Student: The target is the M15 family metallopeptidase from Pelagerythrobacter marinus.

Target sequence: MATPVAGFDADFDPLGWARQQGFTPTSGFRTQAHQDALRAQGLTKTRHSSHTRGDALDFAVPKGMTKAQAIAMVQRQYPGAKAIPSNGNSIHVTFPGWGKAPDVSGSRRRYGGR

Starting minibinder: MSKSEKVATVDAIQDILIPIMNPLVQELFQEEIRRGRKGKYKDRLESIFHDIFESLEDLKDELEDQ

Modelled complex:
């Protein structure tokens, strides 16, 4: 059985899809230790996160596109994803049950106050 | 109510919030541009809704851990 978001076969590649749209990954998998450090700095309010489960990716939206447009693009491609505005020029997308989001901190990192 | 039903209820609340969050942010952004304001209130509302959304994720995780 597959859901619109939970189809995690070999073709499920939201990071690759997002890059093709011109989005820049800014956050993905986050360790609990990293989450705890962010919370201690006041950059997040929660102990647990969709990022610590491996369910989430954040993207910076390219120039000329609004967050609303980016969210609509994500929801059209992945109807079961939970896409919301995030800090700065970015959006947050949870893919419920994915569990395989890569750590993108080495390529691009923009979370809250950096 | 079972654990999975509780989690599904929280998940459904998130689904109700998502369309509200998106149109509200867009409307405030357009109004700020028309009035020449910076994006202060747009940023504040986005932060508030983002925190609510993530708190609901945290609650789902806590319920799963029972």
């Amino acid at each position: 059985m597959a859901t619109p978001v939970a189809g995690f076969d070999a073709d499920f590649d939201p990071l690759g899809w997002a890059r093709q749209q011109g989005f820049t990954p800014t956050s993905g998998f986050r360790t609990q230790a990293h989450q705890d450090a962010l919370r201690a700095q006041g950059l997040t309010k929660t102990r647990h996160s969709s990022h610590t489960r491996g369910d989430a990716l954040d993207f910076a939206v390219p120039k000329g596109m609004t967050k609303a447009q980016a969210i609509a693009m994500v929801q059209r491609q992945y109807p079961g994803a939970k896409a919301i505005p995030s800090n700065g020029n970015s959006i947050h997308v949870t893919f419920p049950g994915w569990g395989k989001a890569p750590d993108v901190s080495g390529s691009r990192r923009r979370y809250g106050g950096r | 109510m079972s654990k999975s039903e509780k989690v599904a209820t929280v998940d459904a609340i998130q689904d109700i919030l998502i369309p509200i969050m998106n149109p509200l942010v867009q409307e405030l952004f357009q109004e700020e541009i028309r009035r020449g304001r910076k994006g202060k209130y747009k940023d504040r509302l986005e932060s508030i809704f983002h925190d609510i959304f993530e708190s609901l994720e945290d609650l789902k995780d806590e319920l799963e851990d029972q």

Every structure and outcome here comes from a prediction model, with nothing measured in the lab.

What happens on changing the binder's Glu57 to Gly?

Tutor: Predicted affinity is about the same. Glu57 rests against the target's Ser50 and forms a salt bridge with its Arg53, while glycine makes no lasting contact, so that bridge appears dispensable here. The starting design remains the running best.

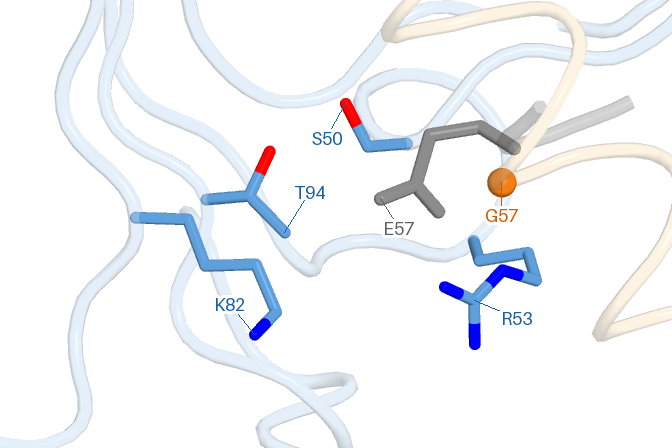
Glu57 to Gly, with the old side chain gray, the new one orange, and target residues Ser50, Arg53, Lys82 and Thr94 blue. Each close-up shows one of several predicted models, with close polar atoms joined by dashes; a bond that most other predictions lack is treated as absent in the text.

Student: What about Asp51 to Leu with Glu57 to Gln?

Tutor: This mutant underperforms in silico and is dropped. Both acids formed salt bridges, to the target's Lys45 and Arg53 respectively, and the mutant cannot be placed reliably. Since position 57 tolerated glycine, suspicion falls on Leu51, though it is not tested alone.

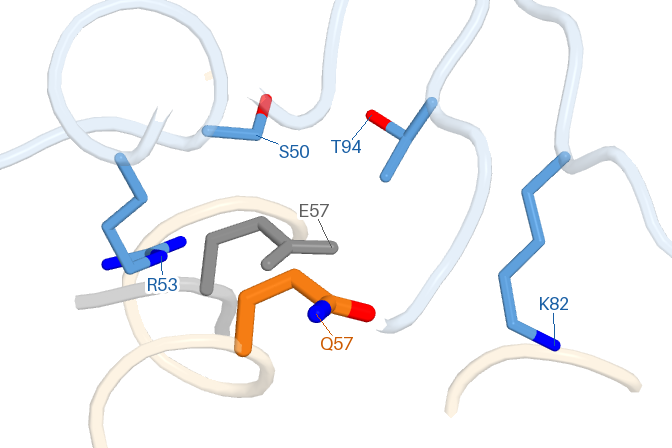
Glu57 to Gln, beside target residues Ser50 and Arg53.

Student: And His50 to Gln with Glu57 to Lys?

Tutor: Predicted binding is weaker, so neither is kept. The binder sits differently: position 50 leaves the target's Ile84 and hydrogen-bonds to its Lys67, while Lys57 lies against the target's Ile84 and His92. Repulsion between Lys57 and the target's Arg53 may encourage the shift.

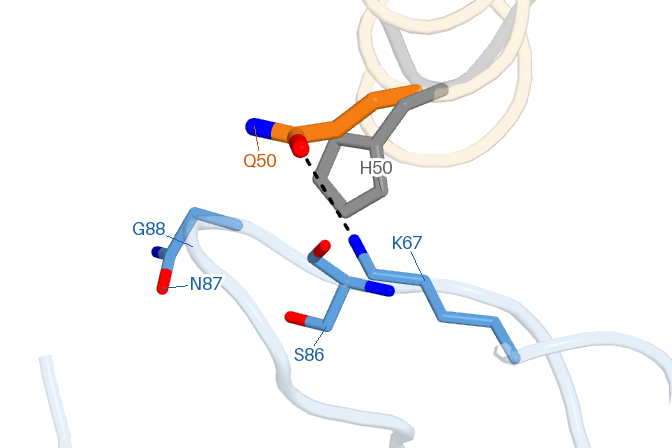
His50 to Gln, with the old binder laid onto the new pose, near target residues Lys67, Ser86 and Asn87.

Student: How does Phe49 to Tyr with His50 to Gln fare?

Tutor: Predicted affinity is much higher, and this becomes the running best. On the binder's second helix, Phe49 had no stable contact, but Tyr49 settles against the target's Ile84 and Pro85. Gln50 stays against Ile84 and hydrogen-bonds to the target's Ser86, which histidine only leaned on. Covering that hydrophobic strand while bonding at its edge plausibly helps, but the credit cannot be divided.

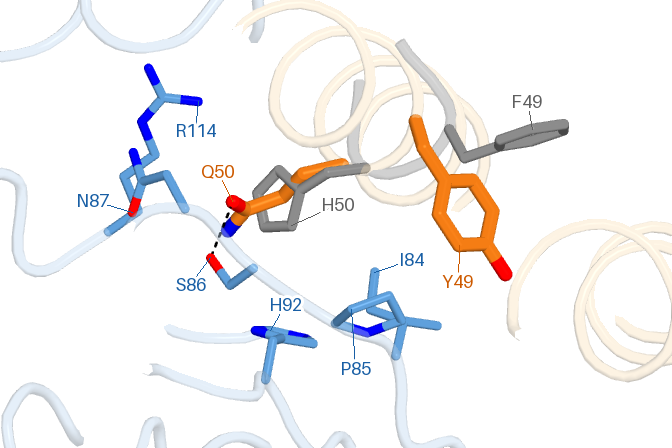
Phe49 to Tyr and His50 to Gln, with target residues Ile84, Pro85 and Ser86.

Student: What does Glu54 to Phe do?

Tutor: Predicted binding is essentially unchanged, and Glu54 stays. Its hydrogen bonds to the target's Ser49, Ser50 and His92 give way to ring packing against Ile84 and His92, perhaps an even trade.

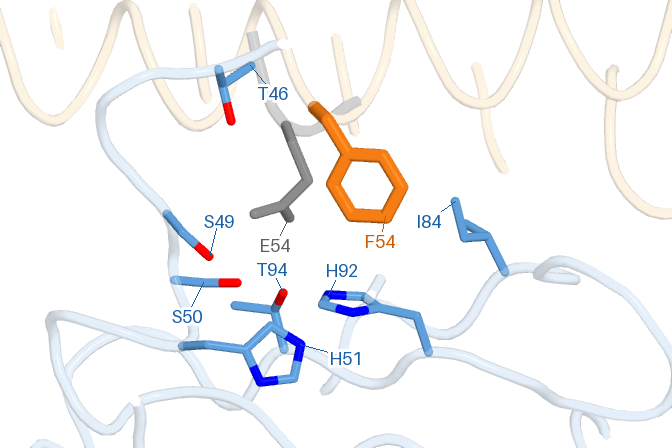
Glu54 to Phe, among target residues Ser49, Ser50, Ile84 and His92.

Student: And Ile18 to Thr, in the first helix?

Tutor: It is expected to reduce affinity sharply and is discarded. Ile18 lies along the target's Lys82, and with threonine no dependable pose emerges. A smaller, polar side chain probably covers the lysine's hydrocarbon stem poorly, and it may also weaken the helix.

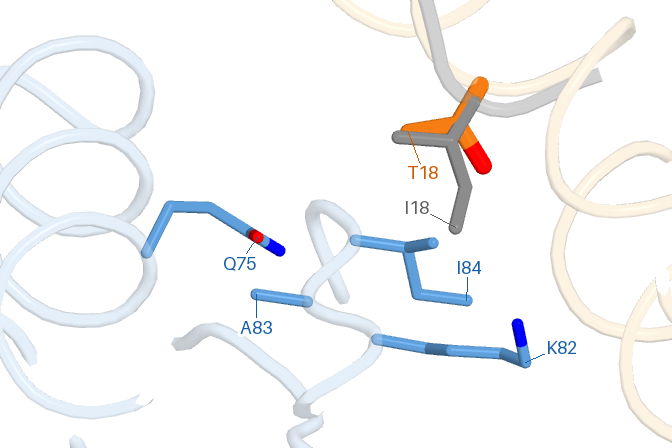
Ile18 to Thr, near target residues Lys82, Ala83 and Ile84.

Student: What comes of Gln26 to Glu?

Tutor: The mutant outperforms the running best in silico and replaces it. Gln26 touched the target's Lys67, Ala68 and Pro85 and hydrogen-bonded to the Ala68 backbone, whereas Glu26 only grazes Lys67. Those contacts don't explain the gain, though longer-range attraction to the lysine might.

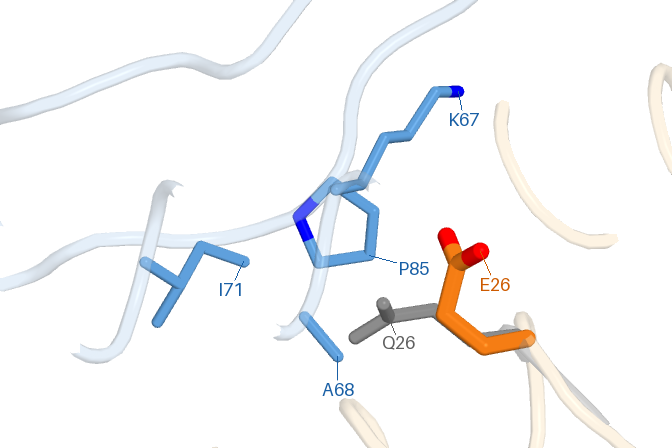
Gln26 to Glu, with target residues Lys67, Ala68 and Pro85.

Student: How about Glu46 to Ser with Ser47 to Ile?

Tutor: Predicted affinity is lower, so both are left behind. Glu46 formed a salt bridge with the target's Lys67, while the short serine merely brushes its Pro85, Ser86 and Asn87. Position 47 holds no contact either way, making the lost bridge the likelier cause.

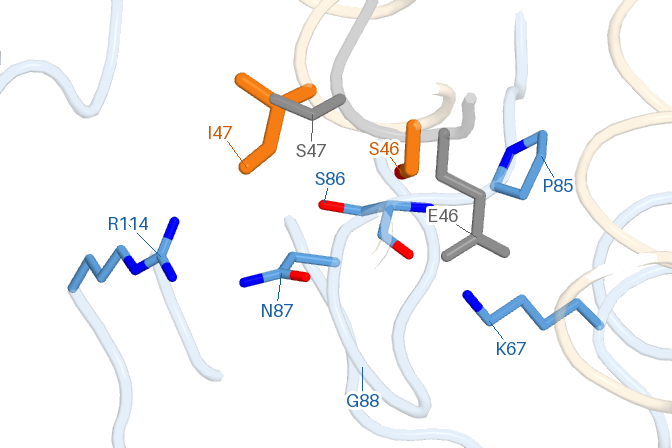
Glu46 to Ser and Ser47 to Ile, near target residues Lys67, Pro85, Ser86 and Asn87.

Student: And Ile33 to Lys with Ser47 to Lys?

Tutor: This mutant is predicted to bind more tightly and becomes the running best. Position 33 still has no lasting contact, and Lys47 just skims the target's Leu43. Elsewhere, the binder's Gln50 gains a hydrogen bond to the backbone of the target's Pro85, while Glu54 loses its bonds to the target's Ser49 and Ser50 backbone. The contacts offer no clear explanation.

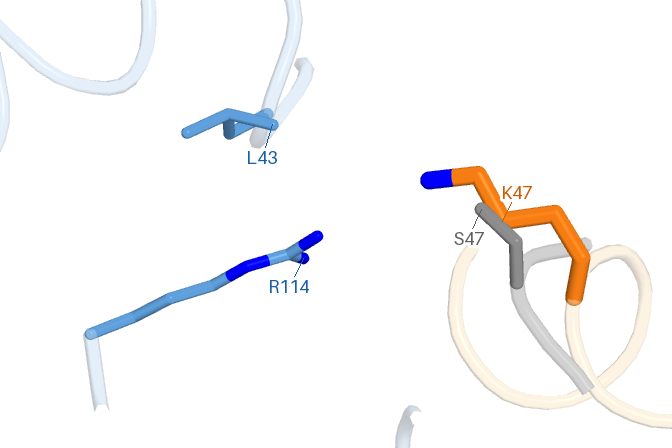
Ser47 to Lys, with target residues Leu43 and Arg114.

Student: What follows from Tyr49 to Gln with Glu54 to Phe?

Tutor: Predicted binding is far weaker, and the pair is rejected. Gln49 still touches the target's Ile84 and Pro85, while Phe54 swaps a hydrogen bond to the target's Thr44 for packing. Phe54 alone was neutral in an earlier design, which suggests that the tyrosine ring is what is missed.

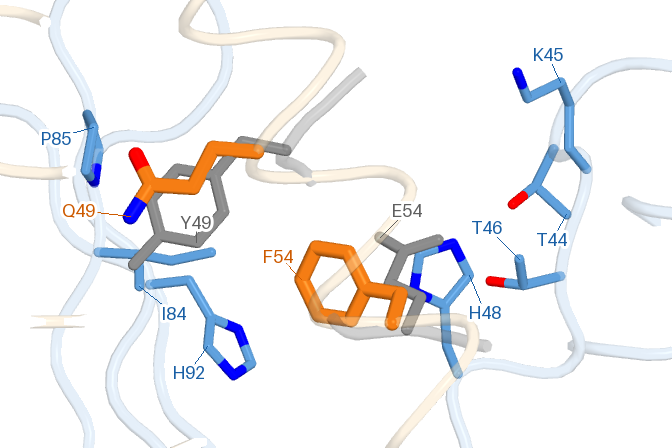
Tyr49 to Gln and Glu54 to Phe, with target residues Thr44, Ile84, Pro85 and His92.

Student: What about Glu46 to Gln with Asp51 to Tyr?

Tutor: It underperforms by a wide margin in silico, so the running best stands. Gln46 hydrogen-bonds to the target's Lys67 and Tyr51 leans on its Lys45, but both salt bridges are gone. Touching these lysines seems a poor replacement for pairing with their charges.

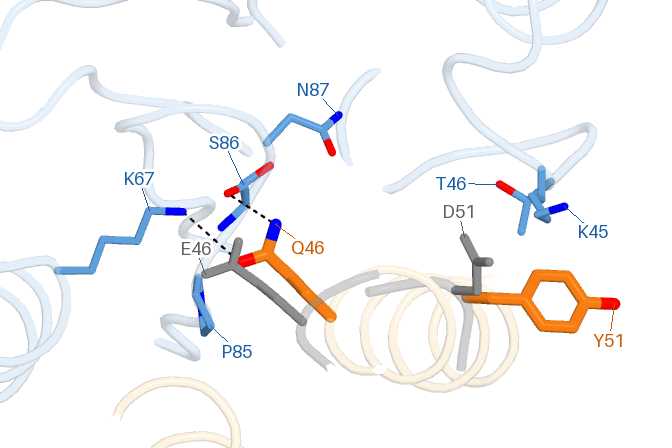
Glu46 to Gln and Asp51 to Tyr, with target residues Lys45, Lys67 and Ser86.

Student: And Glu46 to Val with Asp61 to Asn?

Tutor: Predicted affinity is much lower, and neither carries forward. Val46 sits against the target's Ser86 and Asn87 instead of pairing with Lys67. Asn61 keeps a hydrogen bond to the target's Arg53, but the salt bridges to it from binder positions 57 and 61 disappear. Lost charge pairing at either site could be responsible.

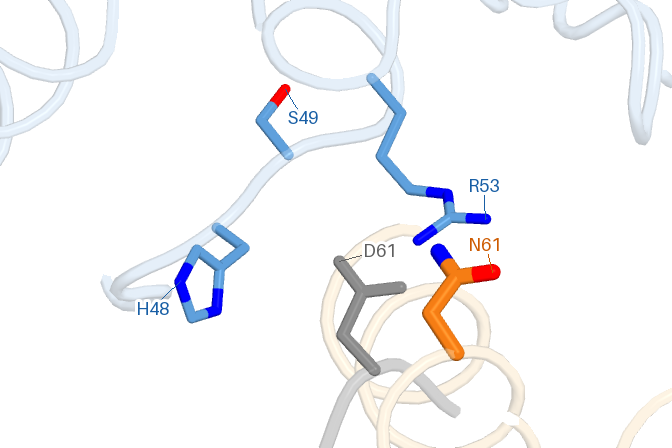
Asp61 to Asn, beside target residues His48, Ser49 and Arg53.

Student: How does Glu46 to Leu with Ser55 to Asp do?

Tutor: It is predicted to bind far more weakly and is set aside. Leu46 keeps contact with the target's Pro85 but cannot bridge to Lys67, and position 55 hardly reaches the target's Thr46 before or after. This again points to Glu46, although aspartate could also destabilize the helix.

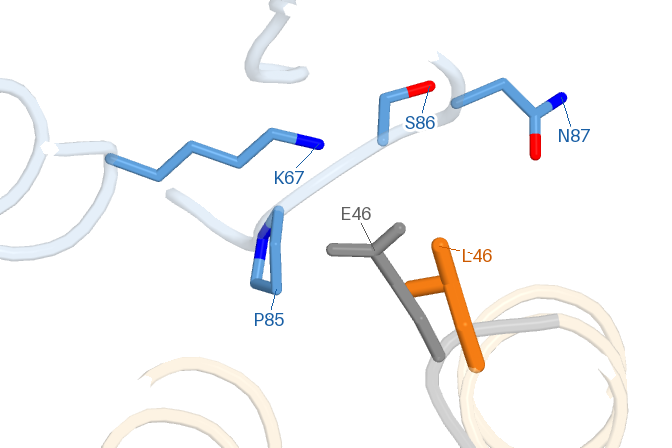
Glu46 to Leu, near target residues Lys67 and Pro85.

Student: What does Gln14 to Pro do?

Tutor: It is expected to reduce affinity, so Gln14 stays. Glutamine rests against the target's Lys82, which proline scarcely reaches. Proline also lacks the backbone hydrogen that helices use for bonding, so it may distort the first helix.

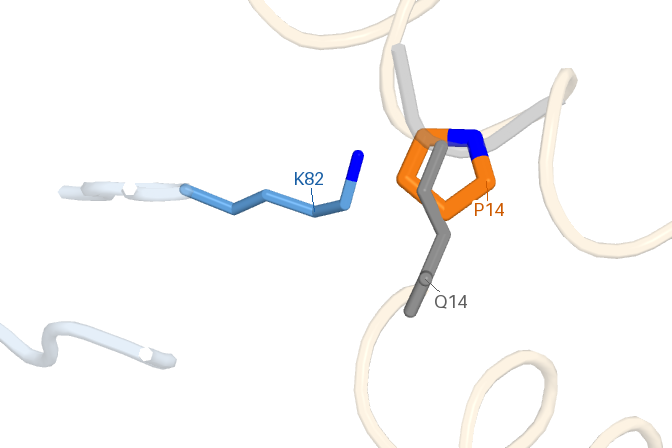
Gln14 to Pro, beside target residue Lys82.

Student: And Val25 to Phe with Phe53 to Leu?

Tutor: Predicted binding is much weaker, and the mutant is dropped. Position 25 touches the target's Pro85 either way. Phe53 spanned the target's Lys82 and Ile84, but leucine reaches only Ile84, and the binder's Asp51 loses its salt bridge too. Reduced coverage at 53 or extra bulk at 25 could be to blame.

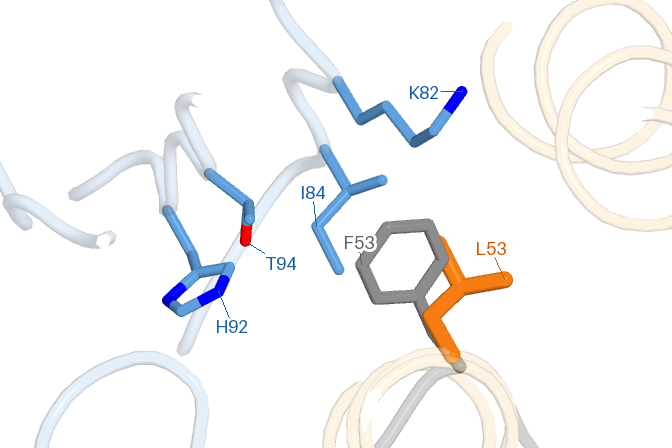
Phe53 to Leu, with target residues Lys82, Ile84, His92 and Thr94.

Student: What about Asn22 to Gln with Phe53 to Asp?

Tutor: It underperforms heavily in silico, with no reliable pose, and is not kept. Asn22 hydrogen-bonded to the backbone of the target's Ala83, a fit that a longer side chain may spoil. Asp53 puts a charge where a ring covered the target's Ile84, which is probably costly, but the effects cannot be separated.

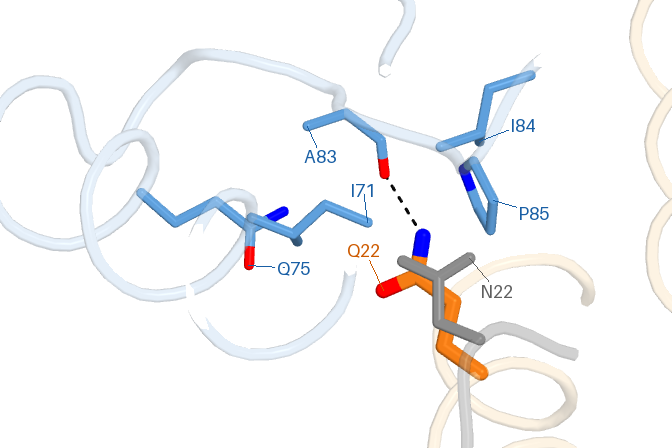
Asn22 to Gln, near target residues Ile71, Ala83 and Ile84.

Student: Which design comes out best overall?

Tutor: The one carrying Gln26 to Glu, Ile33 to Lys, Ser47 to Lys, Phe49 to Tyr and His50 to Gln. Its predicted affinity is much higher than the starting design's, and its interface is modelled with confidence.

Final sequence: MSKSEKVATVDAIQDILIPIMNPLVEELFQEEKRRGRKGKYKDRLEKIYQDIFESLEDLKDELEDQ

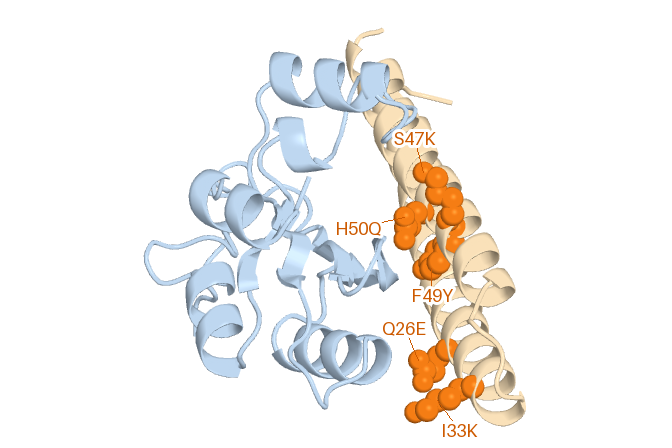
The final complex, with the target pale blue, the binder pale orange and side chains that differ from the start as orange spheres.

Student: So what does this target want from a binder?

Tutor: The predictions favor hydrophobic cover over the target's strand from Lys82 to Pro85, supplied by the binder's Ile18 and, apparently, aromatic rings at 49 and 53. Around them, the binder's Gln14 lies against the lysine, while Asn22 and Gln50 hydrogen-bond to the strand's backbone.

They also favor acids facing the target's positive charges: Glu46 and Glu26 near Lys67, Asp51 at Lys45, and possibly Asp61 at Arg53. Every mutant lacking Glu46 or Asp51 underperforms in silico, though each carries a second substitution. The binder's Asp11 and Asp15 pair with the target's Lys82 but are untested.

There is some freedom at binder positions 54 and 57, which tolerate phenylalanine and glycine respectively. The predictions argue against proline at 14, smaller or more polar residues at 18, 49 and 53, and neutral replacements for the acids that meet the target's lysines.